Nanobody design against an SMI1/KNR4 family protein

This site on an SMI1/KNR4 family protein from Capnocytophaga sputigena poses a mixed chemical problem. Its helical face intersperses glutamates with small polar and hydrophobic side chains, beside exposed loop backbone and basic residues. Every structure and binding outcome described here was computed rather than measured.

Target: MNYLKKLQQSDEFEYCEGATAEEIQIVETSLGVLLPKAYVKFLNECGSCNFGDTYINGVYKEDGTLSYPVVELTKQLREELNVPDDFLVLNYEINEYLILYKVSKNRYSQRFKSI

Starting nanobody: QVQLQESGGGLVQAGGSLRLSCAASGSTLKINAMGWYRQAPGKQRELVAAISSSGITDYANSVKGRFTISRDNAANTVYLQMNSLKPEDTAVYYCNVLIYDSSGDGEQYWGQGTQVTVSS

The two are predicted to dock like this:
């Protein structure tokens, strides 16, 4: 809570138009995960962001164009690097760093449903 | 509780079409998002298509232009129209729904799956 406001006050922090609840639904459903509330708040308030040279992927909107970089990158690296399906990939810079965020998922059959 | 019932799978020749359906039932539901996943033997389960409550969609690159997701909110049913089927589309297809509770916490429910087999 305080952390996002502190970042938004920095000259090096840039962010996009925030995601709607329905766009966040697409992130969760497309990746088969349940997003932590802190990341949902980030998506809602910032969409995607960078601080200096470091980019944190989320939902991106520009001039009527909508894309989901966190979804695209996570799906790509699940295939290419075998990133487990209970992680998001927030950023990947080849030969520099990989930013992962542990998330949760539900696995139920019709015979064994959650309470 | 939520129960999901998939239907429409089967055996089809390459180039053919199938339509999958998944009906959600239980207490009165306001389903937020719905989707289809698939899992081939030896592979991870992957997204095929997702659709939000207002109709925003996302598709796997491998199915764009061939598959169409749609939903009937009154029937709590999601559909997957699969055209121009290829042998690599062979998989078990799973229905998925996302529901938020009154606290805003999400939960995803999965169906048992329906087999789609595309022969060459």
């Amino acid at each position: 809570m305080n952390y996002l406001k502190k970042l938004q006050q920095s000259d090096e922090f840039e962010y996009c138009e925030g995601a709607t609840a329905e766009e966040i639904q697409i992130v969760e459903t497309s990746l088969g995960v349940l997003l932590p509330k802190a990341y949902v708040k980030f998506l809602n308030e910032c969409g995607s962001c960078n601080f200096g040279d470091t980019y944190i992927n989320g939902v991106y909107k520009e001039d009527g164009t909508l894309s989901y970089p966190v979804v695209e990158l996570t799906k790509q690296l699940r295939e290419e690097l075998n990133v487990p399906d209970d992680f998001l990939v927030l950023n990947y810079e080849i030969n520099e760093y990989l930013i992962l965020y542990k998330v949760s998922k539900n696995r139920y059959s019709q015979r064994f449903k959650s309470i | 509780q939520v129960q999901l019932q998939e239907s429409g799978g089967g055996l089809v020749q390459a180039g053919g079409s199938l339509r999958l359906s998944c009906a959600a039932s239980g207490s009165t539901l306001k389903i937020n998002a719905m989707g289809w996943y698939r899992q081939a033997p030896g592979k991870q389960r992957e997204l095929v298509a997702a659709i939000s409550s207002s109709g925003i969609t996302d598709y796997a690159n491998s199915v764009k232009g061939r598959f169409t997701i749609s939903r009937d909110n009154a029937a709590n049913t999601v559909y997957l129209q699969m055209n121009s089927l290829k042998p690599e589309d062979t998989a078990v297809y799973y229905c998925n729904v996302l529901i938020y509770d009154s606290s805003g916490d999400g939960e995803q429910y999965w169906g048992q799956g329906t087999q789609v087999t595309v022969s060459s």

Numbering is sequential along each chain, not by an antibody scheme. Each trial altered the parent sequence, meaning the best design at that point. Replaced residues belong to the binder, and their contact partners to the target.

Trial 1 combined S53D, N96H and Y100L. In CDR2, Ser53 had hydrogen-bonded to the target's Glu22 and Gln25. In CDR3, Asn96 had grazed Thr29, while Tyr100 lay against Gln25 and hydrogen-bonded to Glu28. According to the prediction, the set made the binder worse at holding the target, and it was dropped. No reliable pose emerged. Placing an acid beside Glu22 and removing the tyrosine hydroxyl were both plausible costs.

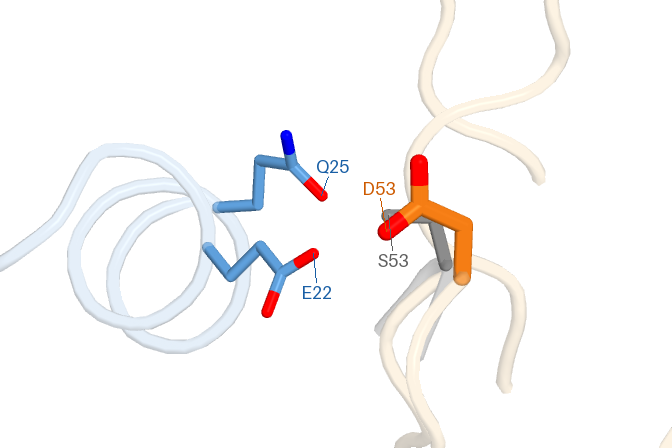
S53D near the target's Glu22 and Gln25, with the old side chain gray, the new one orange and target residues blue. Throughout, dashed lines are the polar contacts of just the one model drawn; the text counts only contacts that most of the models share.

Trial 2 made S54G, D58N and Y100F. In CDR2, Ser54 had hydrogen-bonded to the target's Glu22, and Asp58 to Ser30 while touching Ile26; Tyr100 had bonded to Glu28. The short version: likely worse binding, so the parent sequence stayed. The variant could not be placed confidently. Hydroxyls serving target glutamates had disappeared, which may have mattered.

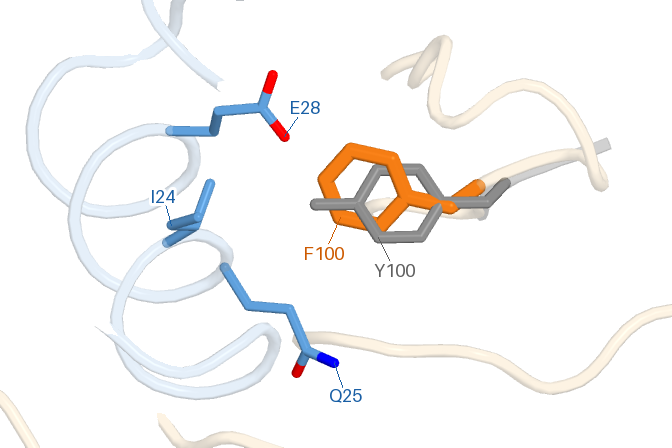
Y100F laid onto the parent's pose, with the target's Ile24, Gln25 and Glu28.

Trial 3 paired M34S in CDR1 with A50F in CDR2. Met34 had brushed the target's Thr29, and Ala50 had rested on it. In silico, the pair lowered affinity and was discarded. The pose was uncertain. Phenylalanine may have crowded the helix, or losing methionine may have loosened the nanobody's core.

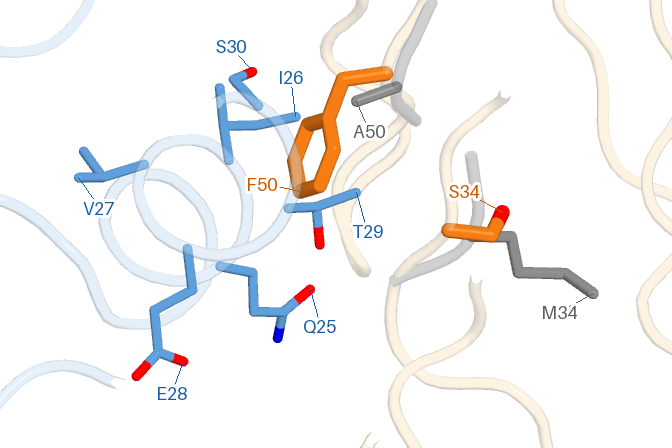
A50F and M34S laid onto the parent's pose, with target residues Gln25 through Ser30.

Trial 4 introduced I56F, D105E and Q108H. Ile56 in CDR2 had skimmed the target's Glu22, Glu23, Ile26 and Tyr68. In CDR3, Asp105 had formed a salt bridge with Lys37, and Gln108 had touched Gly32 and bonded to the backbone of Glu28 and Val33. The prediction made this binder better at holding the target, and it became the parent sequence.

Phe56 met Tyr68, Glu105 kept the bridge and reached the target's Arg107, and His108 kept the backbone bonds while also lying against Val33 and Leu34. The binder's Asp101 and Glu107 engaged Arg107 too, though its Ser53 lost the bond to Gln25. Broader CDR3 contact probably helped, but no single replacement could be credited.

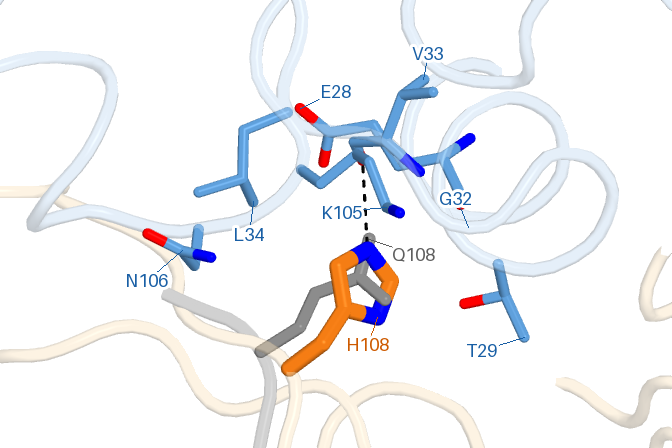
Q108H with the target's Glu28, Gly32, Val33 and Leu34.

Trial 5 tested S53G, where the serine by then only grazed the target's Glu22. The verdict was likely better binding, and the replacement was kept. Glycine made equally little contact, so the contacts did not explain the gain. It may have eased the CDR2 turn.

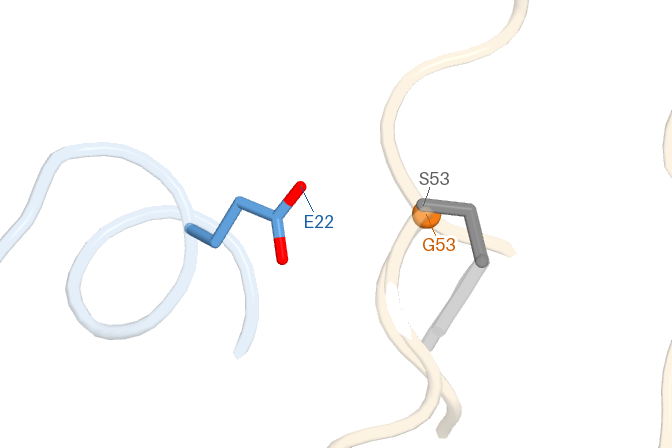
S53G beside the target's Glu22.

Trial 6 tried E105Y at the glutamate bridging to the target's Lys37. In silico, affinity was about the same, and Glu105 stayed. Tyrosine gave up the bridge but lay against the target's Arg107 and bonded to it through the backbone, suggesting that the bridge was dispensable or compensated.

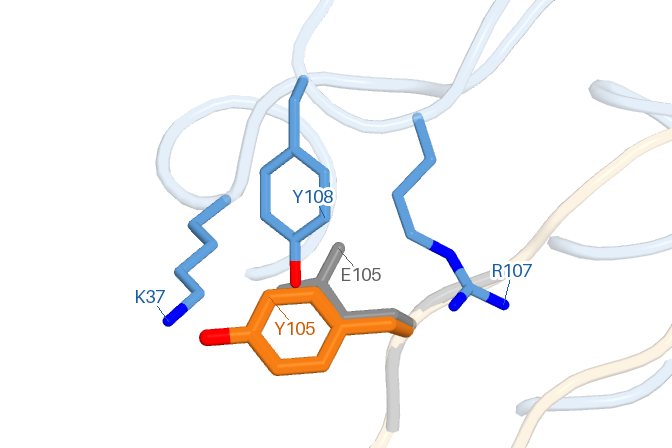
E105Y with the target's Lys37, Arg107 and Tyr108.

Trial 7 made D58N alone. Asp58 had bonded to the target's Ser30 and bridged to Lys75, while sitting close to Glu72. According to the prediction, the binder held the target better, and Asn58 was carried forward. The amide kept the Ser30 bond and touched Tyr68. Relief from repulsion by Glu72 apparently outweighed the lost bridge.

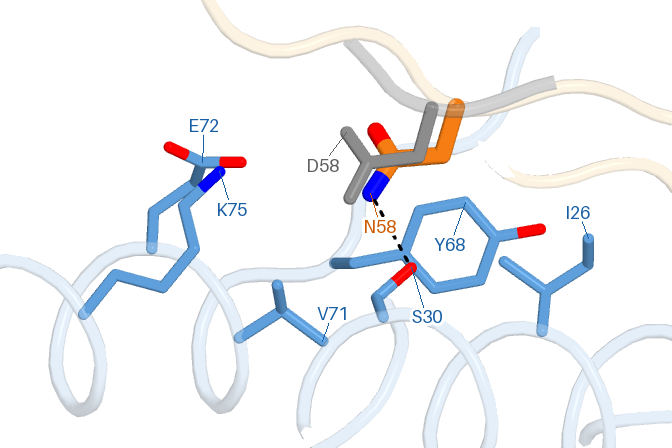
D58N with the target's Ser30, Tyr68, Glu72 and Lys75.

Trial 8 combined D101Q and E107R in CDR3. The binder's Asp101 had formed a salt bridge with the target's Arg107, and its Glu107 had bonded to that arginine's backbone. In short, much worse binding was likely, and both were dropped. No dependable pose remained. Removing acids and adding positive charge beside an arginine probably spoiled the electrostatic match.

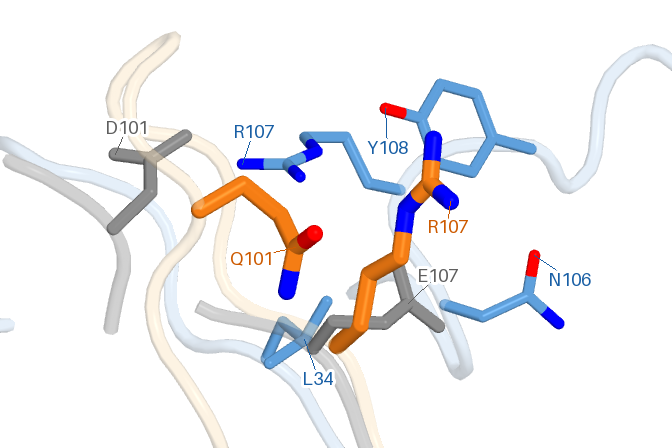
E107R and D101Q laid onto the parent's pose, with the target's Asn106, Arg107 and Tyr108.

Trial 9 paired L98E with G106A, both in CDR3. Leu98 had rested on the target's Gln25 and Glu28, while Gly106 had brushed Leu34 and Arg107. Computed affinity fell sharply, and the parent sequence stayed. The placement was unreliable. A carboxylate beside Glu28 could have been repelled, and alanine could have restricted the loop.

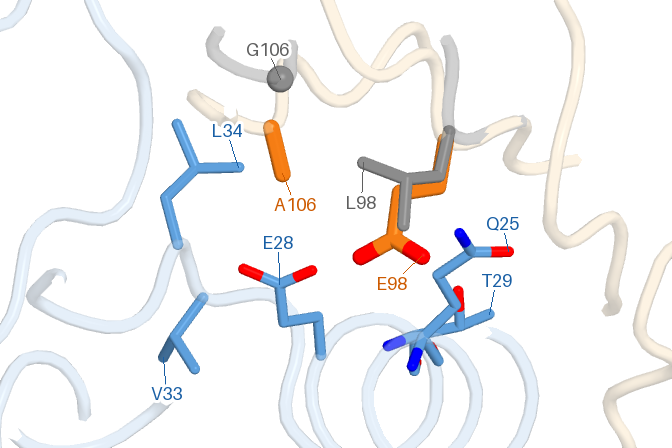
L98E and G106A laid onto the parent's pose, with the target's Gln25, Glu28 and Leu34.

Trial 10 joined N58R to G106A. Asn58 had contacted the target's Ser30 and Tyr68, and Gly106 lay near Leu34 and Arg107. The binder was predicted to be far worse at holding the target, and the pair was discarded. Again no trustworthy pose appeared. Recurrence cast suspicion on G106A, though arginine might also have fitted poorly.

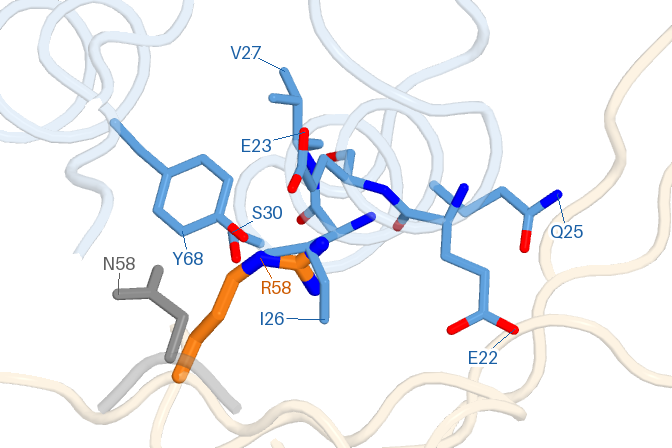
N58R laid onto the parent's pose, with the target's Ile26, Ser30 and Tyr68.

Trial 11 tested I51L in CDR2, where isoleucine had only skimmed the target's Ile26. The short version: likely far worse binding, so Ile51 stayed. Leucine made no consistent target contact. The binder's Ser52 lost Glu22 and its Ala50 lost Thr29, despite new contacts from its Ala33, Gln44 and Phe56. The altered branching may have shifted CDR2.

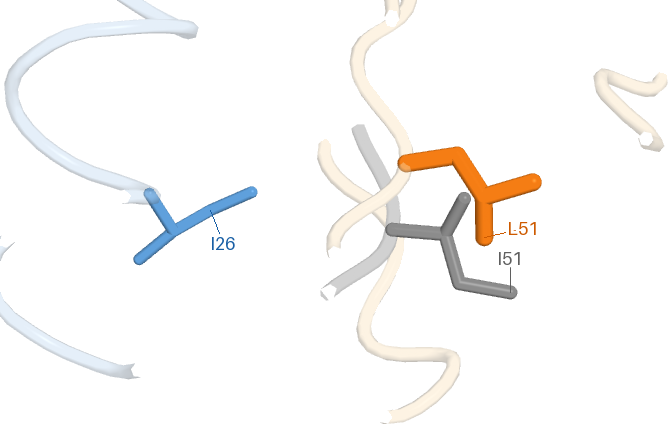
I51L beside the target's Ile26.

Trial 12 made the reversion H108Q. Histidine had covered the target's Gly32, Val33 and Leu34 and bonded to the Val33 backbone. In silico, affinity dropped steeply, and His108 was retained. The variant's pose was uncertain. Glutamine had bonded here in the starting design, so the ring's flat, rigid shape was probably what mattered in this background.

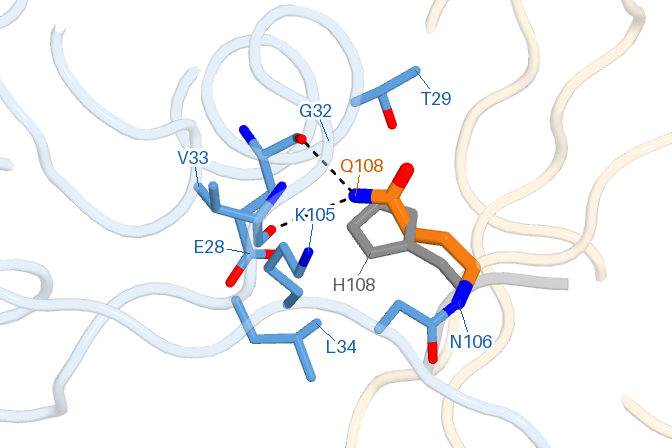
H108Q with the target's Glu28, Gly32, Val33 and Leu34.

Trial 13 combined F56I and N58Y. Phe56 had come to rest on the target's Glu22, while Asn58 contacted Ser30 and Tyr68. According to the prediction, the pair improved the binder's hold, and it became the parent sequence. Ile56 made only glancing contacts, but Tyr58 spread across Ile26, Ser30, Tyr68, Val71 and Glu72 and hydrogen-bonded to Glu72. A neutral ring with a donor seemed well suited there, although it was not tested alone.

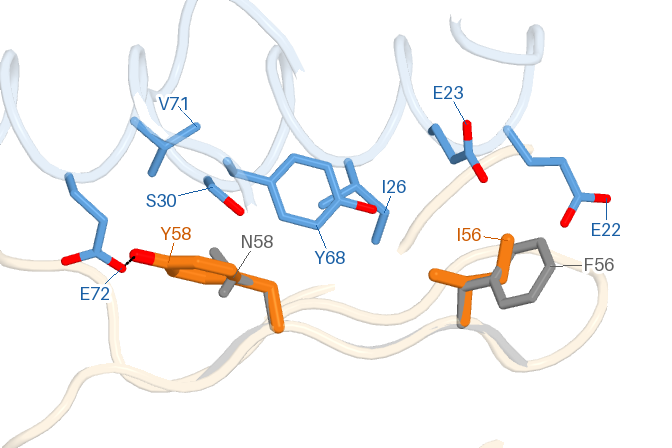
N58Y and F56I with the target's Glu22, Ile26, Ser30, Tyr68, Val71 and Glu72.

Trial 14 tried G35R at the end of CDR1, where glycine had grazed the target's Thr29. The likely result was much worse binding, and Gly35 stayed. No credible pose was found. There was probably no room for arginine against the helix.

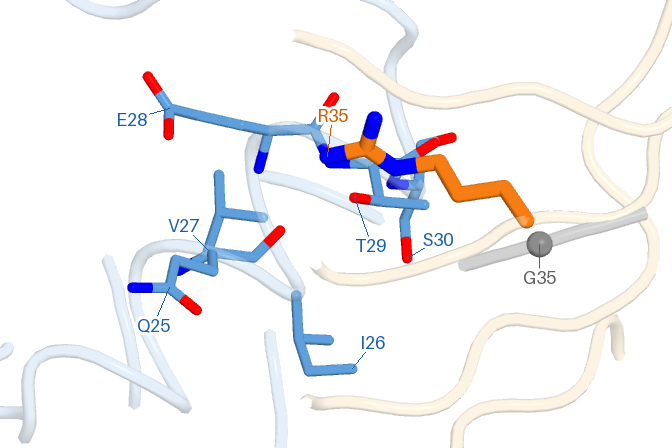
G35R laid onto the parent's pose, with target residues Gln25 through Ser30.

Trial 15 paired N32Y in CDR1 with A50N. Asn32 had touched the target's Gln25, and Ala50 its Thr29. Modelled affinity fell greatly, and both were dropped. Tyr32 still met Gln25 and Asn50 added bonds to Thr29 and Ser30, but the binder's Glu105 and Glu107 lost contacts with the target's Arg107. Extra bulk at the helix may have displaced CDR3.

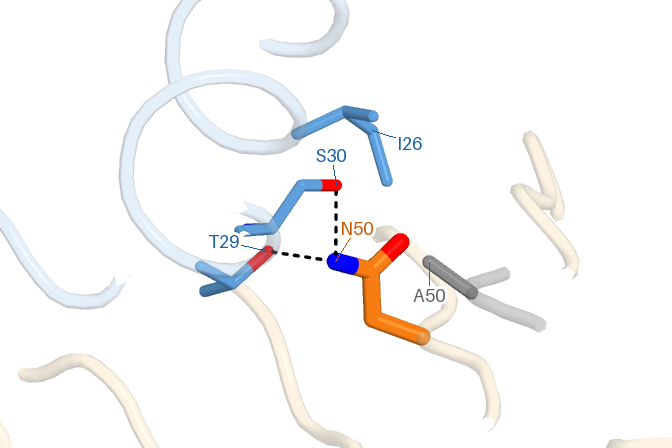
A50N with the target's Ile26, Thr29 and Ser30.

Trial 16 made A33V, Y58I and H108F. Ala33 in CDR1 had touched the target's Gln25, Tyr58 had spanned Ile26 and the Tyr68 to Glu72 patch, and His108 had bonded to the Glu28 and Val33 backbone. The prediction made the binder worse at holding the target, and the parent sequence stayed.

Val33 in the binder added contact with Thr29, but Ile58 kept only Ile26 and Tyr68, and Phe108 covered the loop without bonding to it. The binder's Asn32 gained a bond to Gln25, while its Tyr37 lost one to Ser30. Hydrophobic contact apparently did not make up for the lost hydrogen bonds.

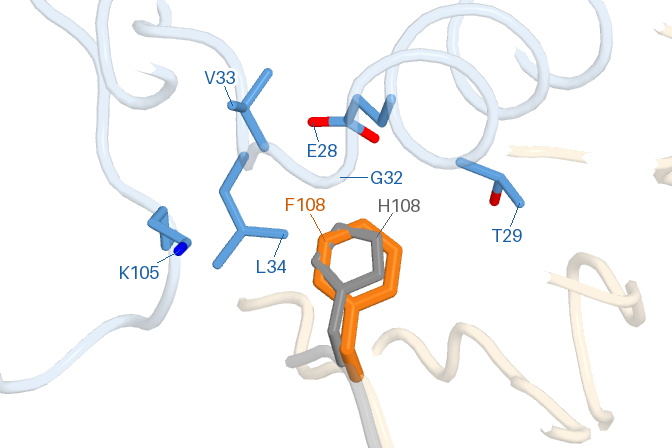
H108F with the target's Glu28, Thr29, Gly32, Val33 and Leu34.

The best design overall came from trial 13 and differed from the start by S53G, D58Y, D105E and Q108H. It was predicted to bind far better, with a confidently modelled interface.

Final nanobody: QVQLQESGGGLVQAGGSLRLSCAASGSTLKINAMGWYRQAPGKQRELVAAISGSGITYYANSVKGRFTISRDNAANTVYLQMNSLKPEDTAVYYCNVLIYDSSGEGEHYWGQGTQVTVSS

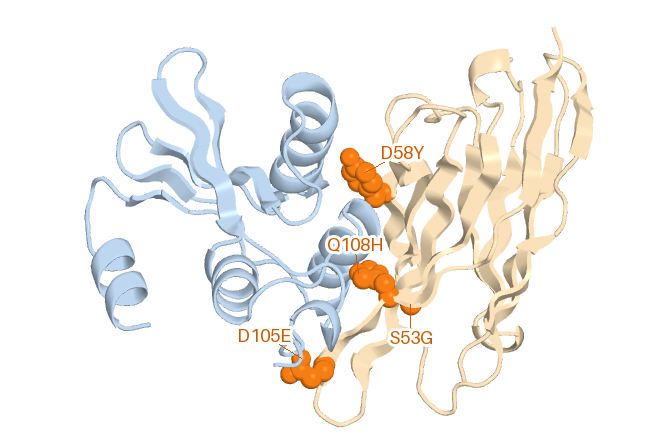
The final complex, with the target pale blue, the binder pale orange and side chains that differ from the start as orange spheres.

The predictions favored a binder that fitted closely along the target's helix from Glu22 to Ser30. The binder's Ser52, Ser54 and Tyr100 offered hydroxyls to Glu22 and Glu28, Leu98 rested on Gln25, and framework Tyr37 bonded to the backbone of Thr29, Ser30 and Gly32. Binder position 58 favored a neutral hydrogen-bonding side chain, with tyrosine reaching Glu72 in the best design. Position 108 favored histidine, a ring able to bond to target backbone. Acidic CDR3 residues, including Asp101, suited the target's Arg107, while binder position 105 tolerated either glutamate or tyrosine.

The predictions also favored glycine at binder position 53, isoleucine at 51 and no bulk at 35. More tentatively, since these replacements came in groups, they argued against enlarging binder Ala50 or Gly106, adding acids beside the target's glutamates, or facing its Arg107 with positive charge.